The target is a nucleotidyltransferase domain-containing protein from Lachnospiraceae, and the sequence used may be only one domain of it.

Target sequence: MTAQVSKIVENDFRKRLERVLYLIESYGIRYSEIGVFGSYARNDYVAASDIDLCIITDYRPGLKVSGSLREDAEELNVDIVWITPDSFQNSDSRFMTNIRKDYRRVA

Starting binder, a 123-residue nanobody (VHH): QVQLVETGGGLVQAGGSLRLSCVASGGFEIILAIGWFRQAPGKERDFVAGISSVDDTTYYQDSVKGRFTISRDNAKNTVYLQMNSLKPEDTAVYYCKASFLGSGGRSGSAGVWGRGTLVTVSS

In silico complex, binder last:
């Protein structure tokens, strides 16, 4: 019983992640890598959790494209963070350190 | 590690059709999704089509909707791309990609690419 409910939630999160990844490709967004962090990446999420997703790129799209992606992702409970490759590699901020700590690449 | 082999590329006249195949073999990775990308000479690699690992939901770049169809045969570990009404601008090397959730850290791999198959559409 519990395993069946957990699998349903797991499949739902996989579909949300798949959908956002395809949206990113459909918008023609250029990136170095994409990863997840936070509770989903740690595998300690619950059904109500968001997926925290970072797009690592020097080519952040303009406000129209990035805003449209953000709105689509919000419908899927996916939070998008834009990070440059230099900041991801070199920044010592607590924010960036926390992202790298949990980071799992998905693209 | 999972390996991908694309087949089915070739030379075709505009308006013609081709079917590409991507056979997955080996490895122990849990595949999230399999998709097709293409790269024209001097251009960046672009998304074409993808199929969900959870169900048969399909995704298409706008420029190929209605002309291309992605499908899967799980018994053969094969994903197909049926390309109809081909245009010269569809000329590219077509790559299959399998995505999986990375094991962690920045150096972890999140997927594998095939070596590609060339599609040339003449006018």
């Amino acid at each position: 019983m519990t395993a069946q409910v957990s699998k349903i939630v797991e499949n739902d999160f996989r579909k949300r992640l798949e959908r956002v990844l395809y949206l990113i490709e459909s918008y023609g967004i250029r990136y170095s890598e994409i990863g997840v962090f936070g509770s989903y990446a740690r595998n300690d999420y619950v059904a109500a959790s968001d997926i925290d997703l970072c797009i690592i790129t020097d080519y952040r799209p303009g406000l129209k494209v990035s805003g449209s992606l953000r709105e689509d992702a919000e419908e899927l409970n996916v939070d998008i963070v834009w990070i440059t490759p230099d900041s991801f590699q070199n920044s010592d901020s607590r924010f960036m350190t926390n992202i790298r700590k949990d980071y799992r690449r998905v693209a | 590690q999972v390996q991908l082999v694309e087949t089915g590329g070739g030379l075709v006249q505009a308006g013609g059709s081709l079917r590409l195949s991507c056979v997955a073999s080996g490895g122990f990775e849990i595949i999230l999704a399999i998709g097709w990308f293409r790269q024209a000479p001097g251009k960046e690699r672009d998304f074409v089509a993808g199929i969900s690992s959870v169900d048969d939901t399909t995704y298409y770049q706008d420029s190929v909707k209605g002309r291309f169809t992605i499908s899967r045969d799980n018994a053969k570990n094969t994903v197909y791309l049926q390309m109809n009404s081909l245009k010269p601008e569809d000329t590219a090397v077509y790559y299959c990609k399998a995505s999986f959730l990375g094991s962690g850290g920045r150096s972890g791999s999140a997927g594998v690419w095939g070596r590609g198959t060339l599609v040339t559409v003449s006018s």

The site lay along the target's helical residues from Asn11 to Ser26, the nearby Arg30, Tyr31 and Val36, and a stretch from Arg100 that ends in the Arg104–Ala107 strand. Numbering is sequential along each chain, rather than by an antibody scheme.

All structures and binding effects here were computed, not measured in a laboratory. Every mutation was in the binder, and each variant was made from and compared with the reference, the best design up to that point.

## Variant 1: Gly105Pro

Gly105 sat in CDR3. Its contacts were unknown, because the starting binder could not be placed reliably on the target.

The Gly105Pro variant was predicted to gain affinity and became the reference. The proline only grazed target Arg100, Lys101 and Tyr103, so it may have worked by stiffening the loop, as its ring restricts backbone rotation.

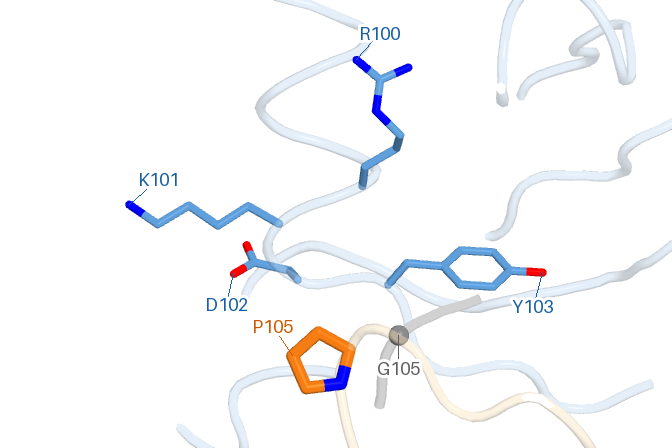
Gly105Pro near target Arg100, Lys101, Asp102 and Tyr103, with the old residue in gray, the new one in orange and the target's residues in blue. Here and below, any dashes link polar atoms that lie close in one sampled model; the text follows the consensus of the predictions, so the two can differ.

## Variant 2: Ser53Trp + Asp55Asn

In CDR2, Ser53 hydrogen-bonded to target Arg14 and Glu18, while Asp55 lay against target Lys15 and formed a salt bridge with it.

For this binder, the pair was predicted to hinder binding severely, and no reliable pose emerged. Tryptophan may have crowded a tight polar spot, and asparagine lacks the charge for a salt bridge, but the two effects could not be separated.

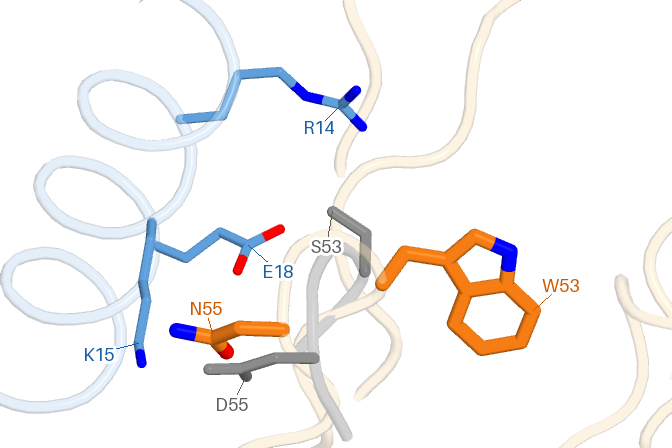
Ser53Trp + Asp55Asn laid onto the reference pose, with target Arg14, Lys15 and Glu18.

## Variant 3: Ala33Val + Val54Arg

Ala33 in CDR1 rested on target Tyr22, and Val54 in CDR2 on target Asn11 and Lys15.

Predicted affinity after these mutations: reduced. The binder's position became uncertain. Valine may have been too bulky beside the tyrosine, or the target's lysine may have repelled the arginine.

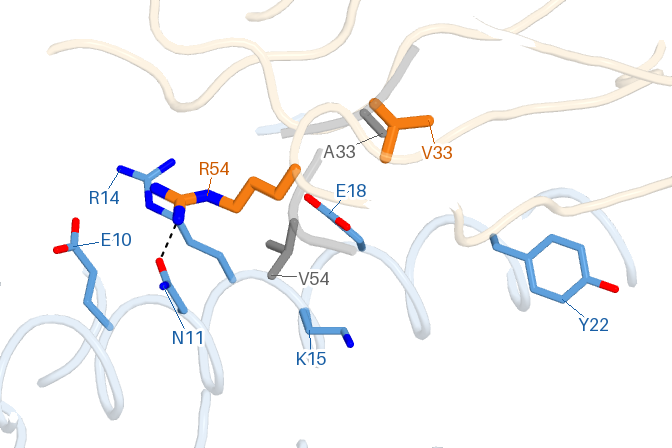
Ala33Val + Val54Arg with target Glu10, Asn11, Arg14, Lys15, Glu18 and Tyr22.

## Variant 4: Gly102Glu

Gly102 in CDR3 made backbone hydrogen bonds to target Arg104 and Arg105, the latter joining main chain to main chain.

The Gly102Glu variant lost affinity in the model and had no dependable pose. Although an acid might seem suited to these arginines, a long, charged side chain probably fitted poorly where the backbones met.

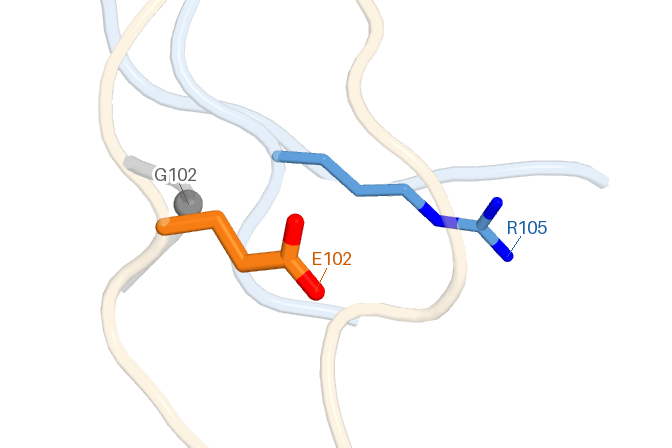
Gly102Glu beside target Arg105.

## Variant 5: Ala110Gly

Ala110 in CDR3 packed against target Arg105 and Val106.

For this binder, Ala110Gly was predicted to help binding, and it was carried forward. The glycine only brushed target Arg105, Val106 and Ala107, and binder Gly108 lost its hydrogen bond to target Arg105. In exchange, binder Arg106 and Ser107 paired their backbones with target Tyr103 and Arg105, respectively, and binder Leu32 settled on target Arg14. Removing the methyl group may have let the loop reseat along the strand.

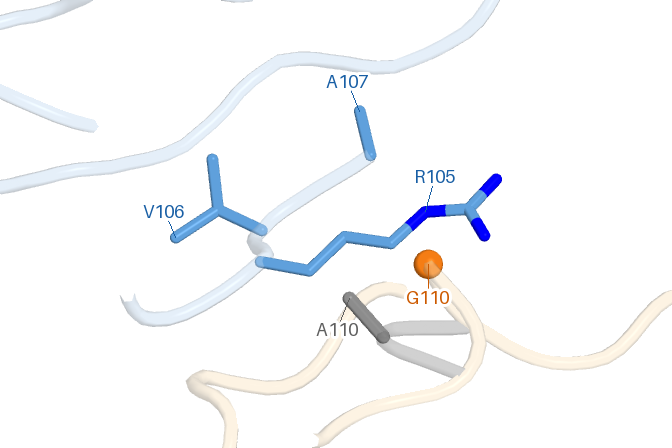
Ala110Gly with target Arg105, Val106 and Ala107.

## Variant 6: Arg106Phe

Binder Arg106, in CDR3, lay against target Arg100 despite their like charges and shared a main-chain hydrogen bond with target Tyr103.

Computed affinity after Arg106Phe: sharply reduced. No convincing pose remained, even though the like-charge pairing was gone. The loop may have needed a flexible, polar residue here, but the contacts did not settle the cause.

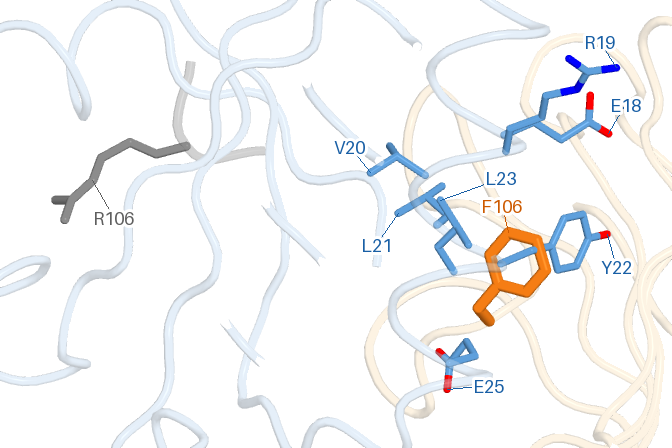
Arg106Phe laid onto the reference pose, with target residues Glu18 through Leu23 and Glu25.

## Variant 7: Ser107Ala

Ser107 in CDR3 was hydrogen-bonded to target Arg105, backbone to backbone.

The Ser107Ala variant roughly kept its predicted affinity, and the reference stayed. Alanine made only slight contact with target Arg105, suggesting that neither the hydroxyl nor that bond was essential.

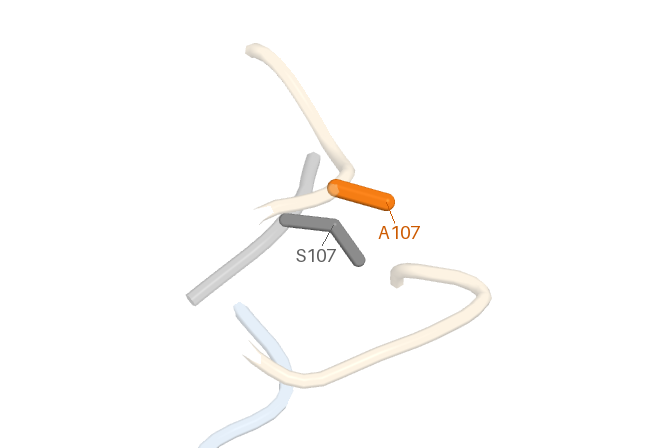
Ser107Ala, with no target residue close enough to be drawn.

## Variant 8: Phe100Val + Gly102Ala

In CDR3, Phe100 skimmed target Arg105 and Val106, and Gly102 paired with the backbone of target Arg105.

For this binder, the pair helped modelled binding, and both mutations entered the reference. Val100 remained peripheral. Ala102 kept the backbone pairing, hydrogen-bonded to target Arg104 and packed against both arginines. Binder Ser109 gained a backbone hydrogen bond to target Arg105, while binder Arg106 and Ser107 lost their main-chain bonds. A methyl group plausibly fitted where glutamate had not, although neither mutation was tested alone.

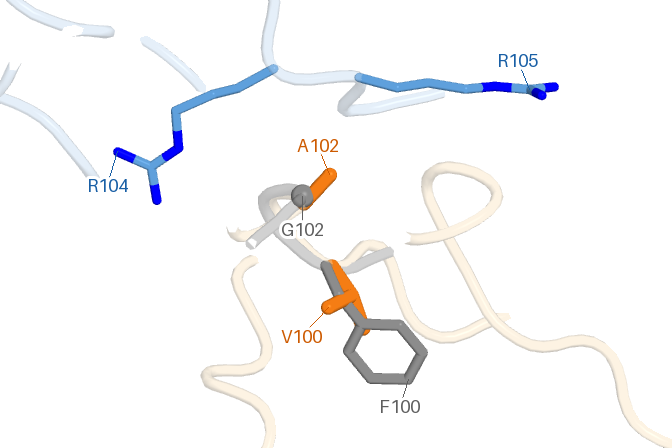
Phe100Val + Gly102Ala with target Arg104 and Arg105.

## Variant 9: Ser53Val

In this reference, Ser53 held target Glu18 through both side-chain and backbone hydrogen bonds.

Predicted affinity after Ser53Val: reduced. Only the backbone bond survived. Valine has no hydroxyl to offer the carboxylate, which probably accounted for the loss.

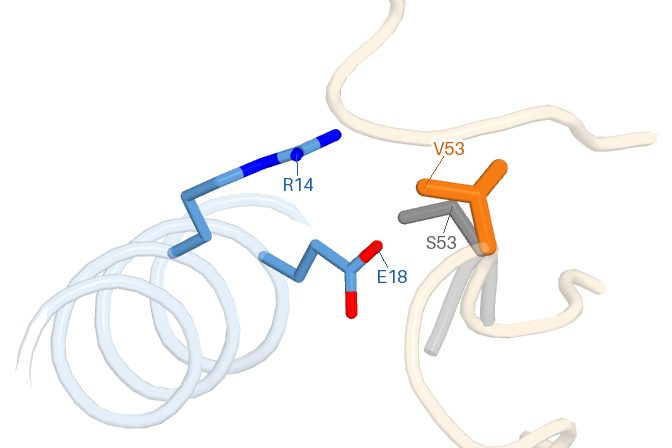
Ser53Val with target Arg14 and Glu18.

## Variant 10: Gly104Ser

Gly104 in CDR3 lightly touched target Tyr103 and Arg104.

The Gly104Ser variant was expected to keep about the same affinity and was not adopted. Serine just reached target Arg104. Binder Val54 gained packing on target Arg14, and binder Arg106 regained its contacts with target Arg100 and Tyr103, apparently without net benefit.

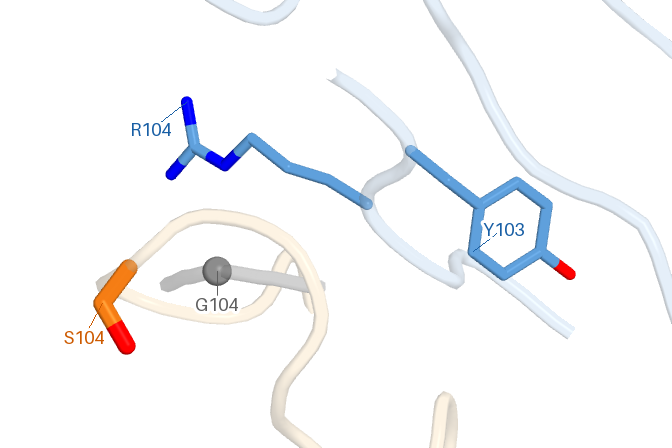
Gly104Ser with target Tyr103 and Arg104.

## Variant 11: Ser109Asp

Ser109 in CDR3 made a backbone hydrogen bond to target Arg105.

For this binder, Ser109Asp was essentially binding-neutral in the model, leaving the reference in place. Aspartate kept that bond but formed no salt bridge, so its charge seemed to go unused.

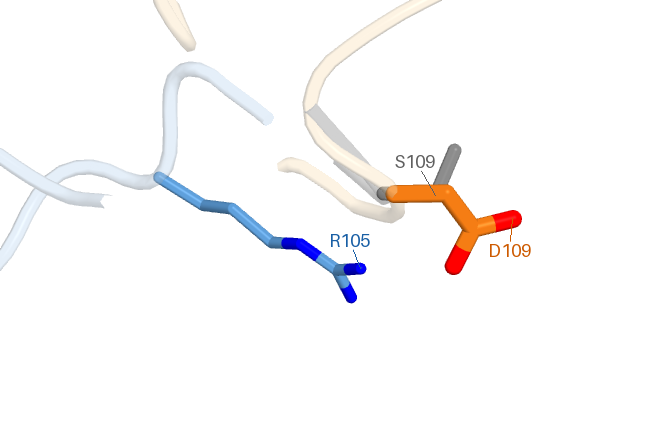
Ser109Asp beside target Arg105.

## Variant 12: Leu101Glu

Leu101 in CDR3 packed against target Arg104 and Val106.

Computed affinity after Leu101Glu: reduced. Glutamate kept both contacts and added a salt bridge to target Arg104. The bridge probably did not repay the cost of pulling a charge out of water and placing it against a nonpolar valine.

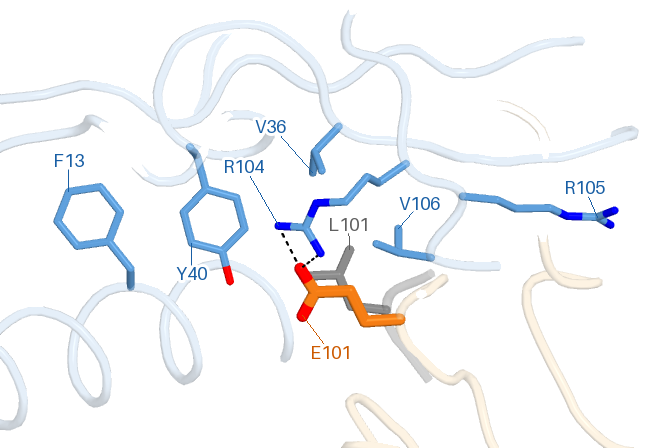
Leu101Glu with target Phe13, Val36, Tyr40, Arg104, Arg105 and Val106.

## Variant 13: Ser109Gly

Ser109 was still in the reference, with its backbone hydrogen bond to target Arg105.

The Ser109Gly variant gained predicted affinity and became the reference. Glycine gave up that bond and only grazed the arginine. Elsewhere, binder Val54 gained packing on target Asn11 and Arg14, and binder Lys97 formed a salt bridge with target Glu25, while one between binder Glu44 and target Arg30 disappeared. Since serine and aspartate had behaved alike, glycine's backbone freedom may have let the binder sit better on the helix.

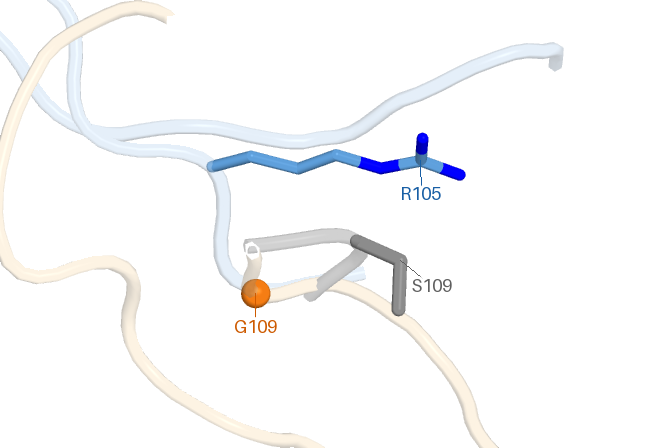
Ser109Gly beside target Arg105.

## Variant 14: Phe28Asn + Ser103Arg

Phe28 in CDR1 had no consistent contact with the target, and Ser103 in CDR3 merely brushed target Arg104.

For this binder, the pair was predicted to hinder binding greatly. Contacts at both positions were unchanged, but binder Val54 lost its packing on target Arg14, and binder Leu101 on target Val106. Repulsion between the new arginine and target Arg104 was one possible cause, and a reshaped CDR1 was another.

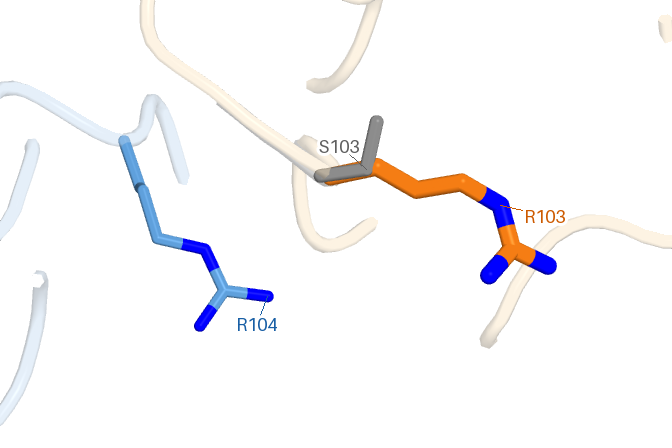
Ser103Arg, one of the two mutations, beside target Arg104.

## Variant 15: Ala33Ser

Ala33 in CDR1 packed against target Tyr22.

Modelled affinity after Ala33Ser: reduced. Serine made no lasting contact with the target. Together with the earlier variant containing valine, this suggested that the spot suited a side chain both small and nonpolar.

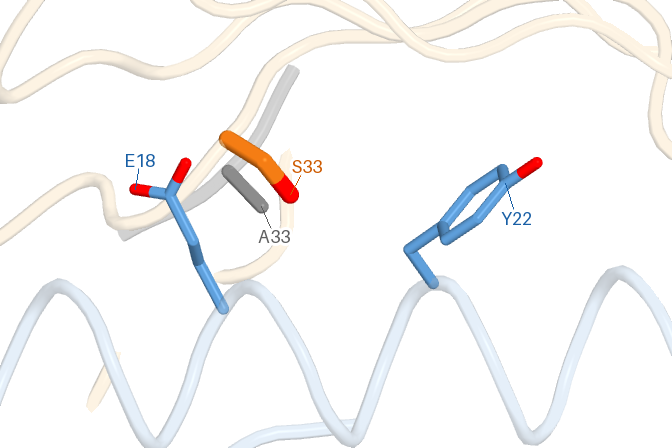
Ala33Ser with target Glu18 and Tyr22.

## Variant 16: Ser53Ala

Ser53 now hydrogen-bonded to target Arg14 and Glu18, also reaching the latter through a backbone bond.

The Ser53Ala variant was predicted to lose affinity. Alanine held no stable contact, and binder Ile31 lost its backbone bond to target Arg14. New contacts from binder Ile30, Tyr59 and Pro105, to target Arg14, Glu18 and Asp102 respectively, did not compensate. With alanine faring worse as well as valine, the missing hydroxyl was a likelier explanation than bulk.

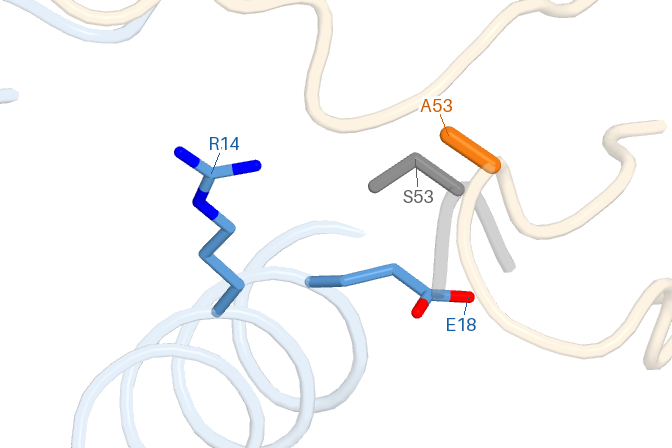
Ser53Ala with target Arg14 and Glu18.

## Variant 17: Leu101Thr

Leu101 still rested on target Arg104 and Val106.

For this binder, Leu101Thr hindered predicted binding markedly. Threonine made only glancing contact with target Arg104, Arg105 and Val106, and binder Ala102 lost both its packing and its main-chain pairing. Leucine probably anchored this part of the loop: glutamate had the reach but was charged, whereas threonine was both short and polar.

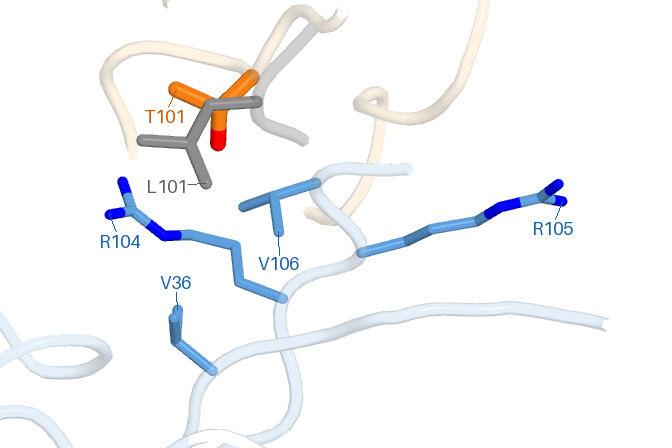
Leu101Thr with target Val36, Arg104, Arg105 and Val106.

## Variant 18: Phe28Asn + Ser99Ala

Phe28 again had no regular target partner, while Ser99 in CDR3 lightly touched target Leu21, Val106 and Ala107.

Predicted affinity after these mutations: reduced. Asn28 found no partner, and Ala99 grazed target Leu21 and Val106. The salt bridge from binder Glu44 to target Arg30 returned, but binder Val54 and Leu101 lost the same contacts as in variant 14. The shared Phe28Asn was therefore a suspect, perhaps acting through CDR1 shape, though it was never tested alone.

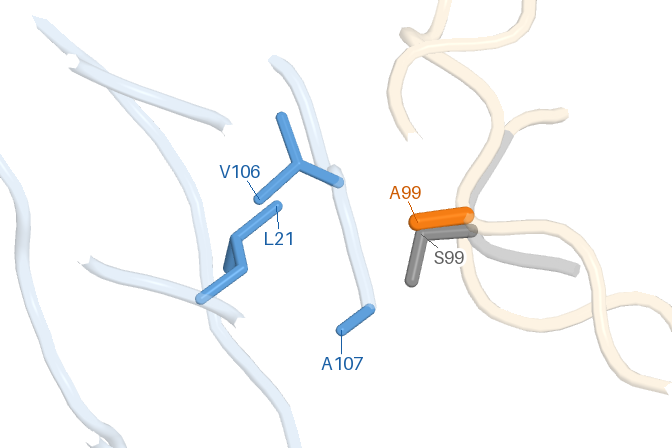
Ser99Ala, one of the two mutations, with target Leu21, Val106 and Ala107.

## The final design

The best design was variant 13, carrying Phe100Val + Gly102Ala + Gly105Pro + Ser109Gly + Ala110Gly, all in CDR3. It was predicted to bind far better than the starting nanobody, and its interface was modelled with moderate confidence.

Final sequence: QVQLVETGGGLVQAGGSLRLSCVASGGFEIILAIGWFRQAPGKERDFVAGISSVDDTTYYQDSVKGRFTISRDNAKNTVYLQMNSLKPEDTAVYYCKASVLASGPRSGGGGVWGRGTLVTVSS

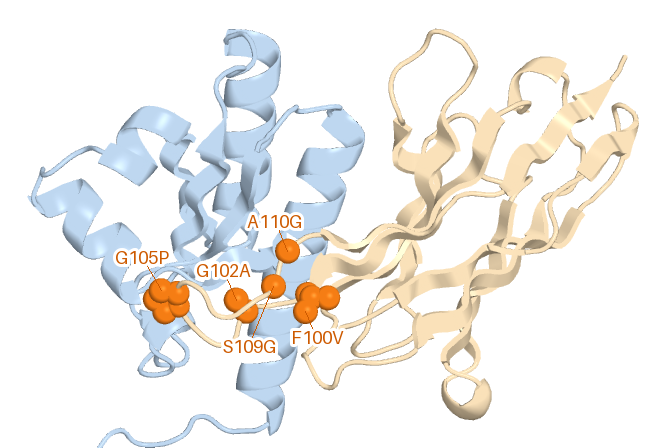
The whole final complex, with the target in pale blue, the binder in pale orange and the side chains that differ from the start as orange spheres.

## What the predictions favored

Along the target's helix, the predictions favored a small hydroxyl side chain at binder position 53, bonded to target Arg14 and Glu18, and a small nonpolar one at 33, against target Tyr22. Binder Val54 packed on target Asn11, Arg14 and Lys15, and binder Asp55 supplied an acid for that lysine, though neither was changed alone.

Other contacts went untested. Binder Leu32 packed on target Arg14, Leu17 and Val106, and binder Phe37, Phe47 and Tyr59 provided aromatic packing around target Tyr22 and Glu25. Binder Ser52 hydrogen-bonded to target Glu18, and binder Lys97 formed a salt bridge with target Glu25.

At the target's strand, the predictions favored a sizeable hydrophobic side chain at binder position 101, against target Arg104 and Val106, and a small residue at 102 that allowed backbone pairing with target Arg105. Further along CDR3, proline at 105 and glycines at 109 and 110 were preferred, probably for the loop shape they permitted.

The predictions argued against removing the binder's Ser53 hydroxyl, making its positions 33 or 101 polar, or putting phenylalanine at its position 106, and less firmly against replacing its Phe28. They also gave no reward for adding acids near the target's strand arginines: glutamate at binder positions 101 or 102 lowered predicted affinity, and aspartate at 109 left it about the same.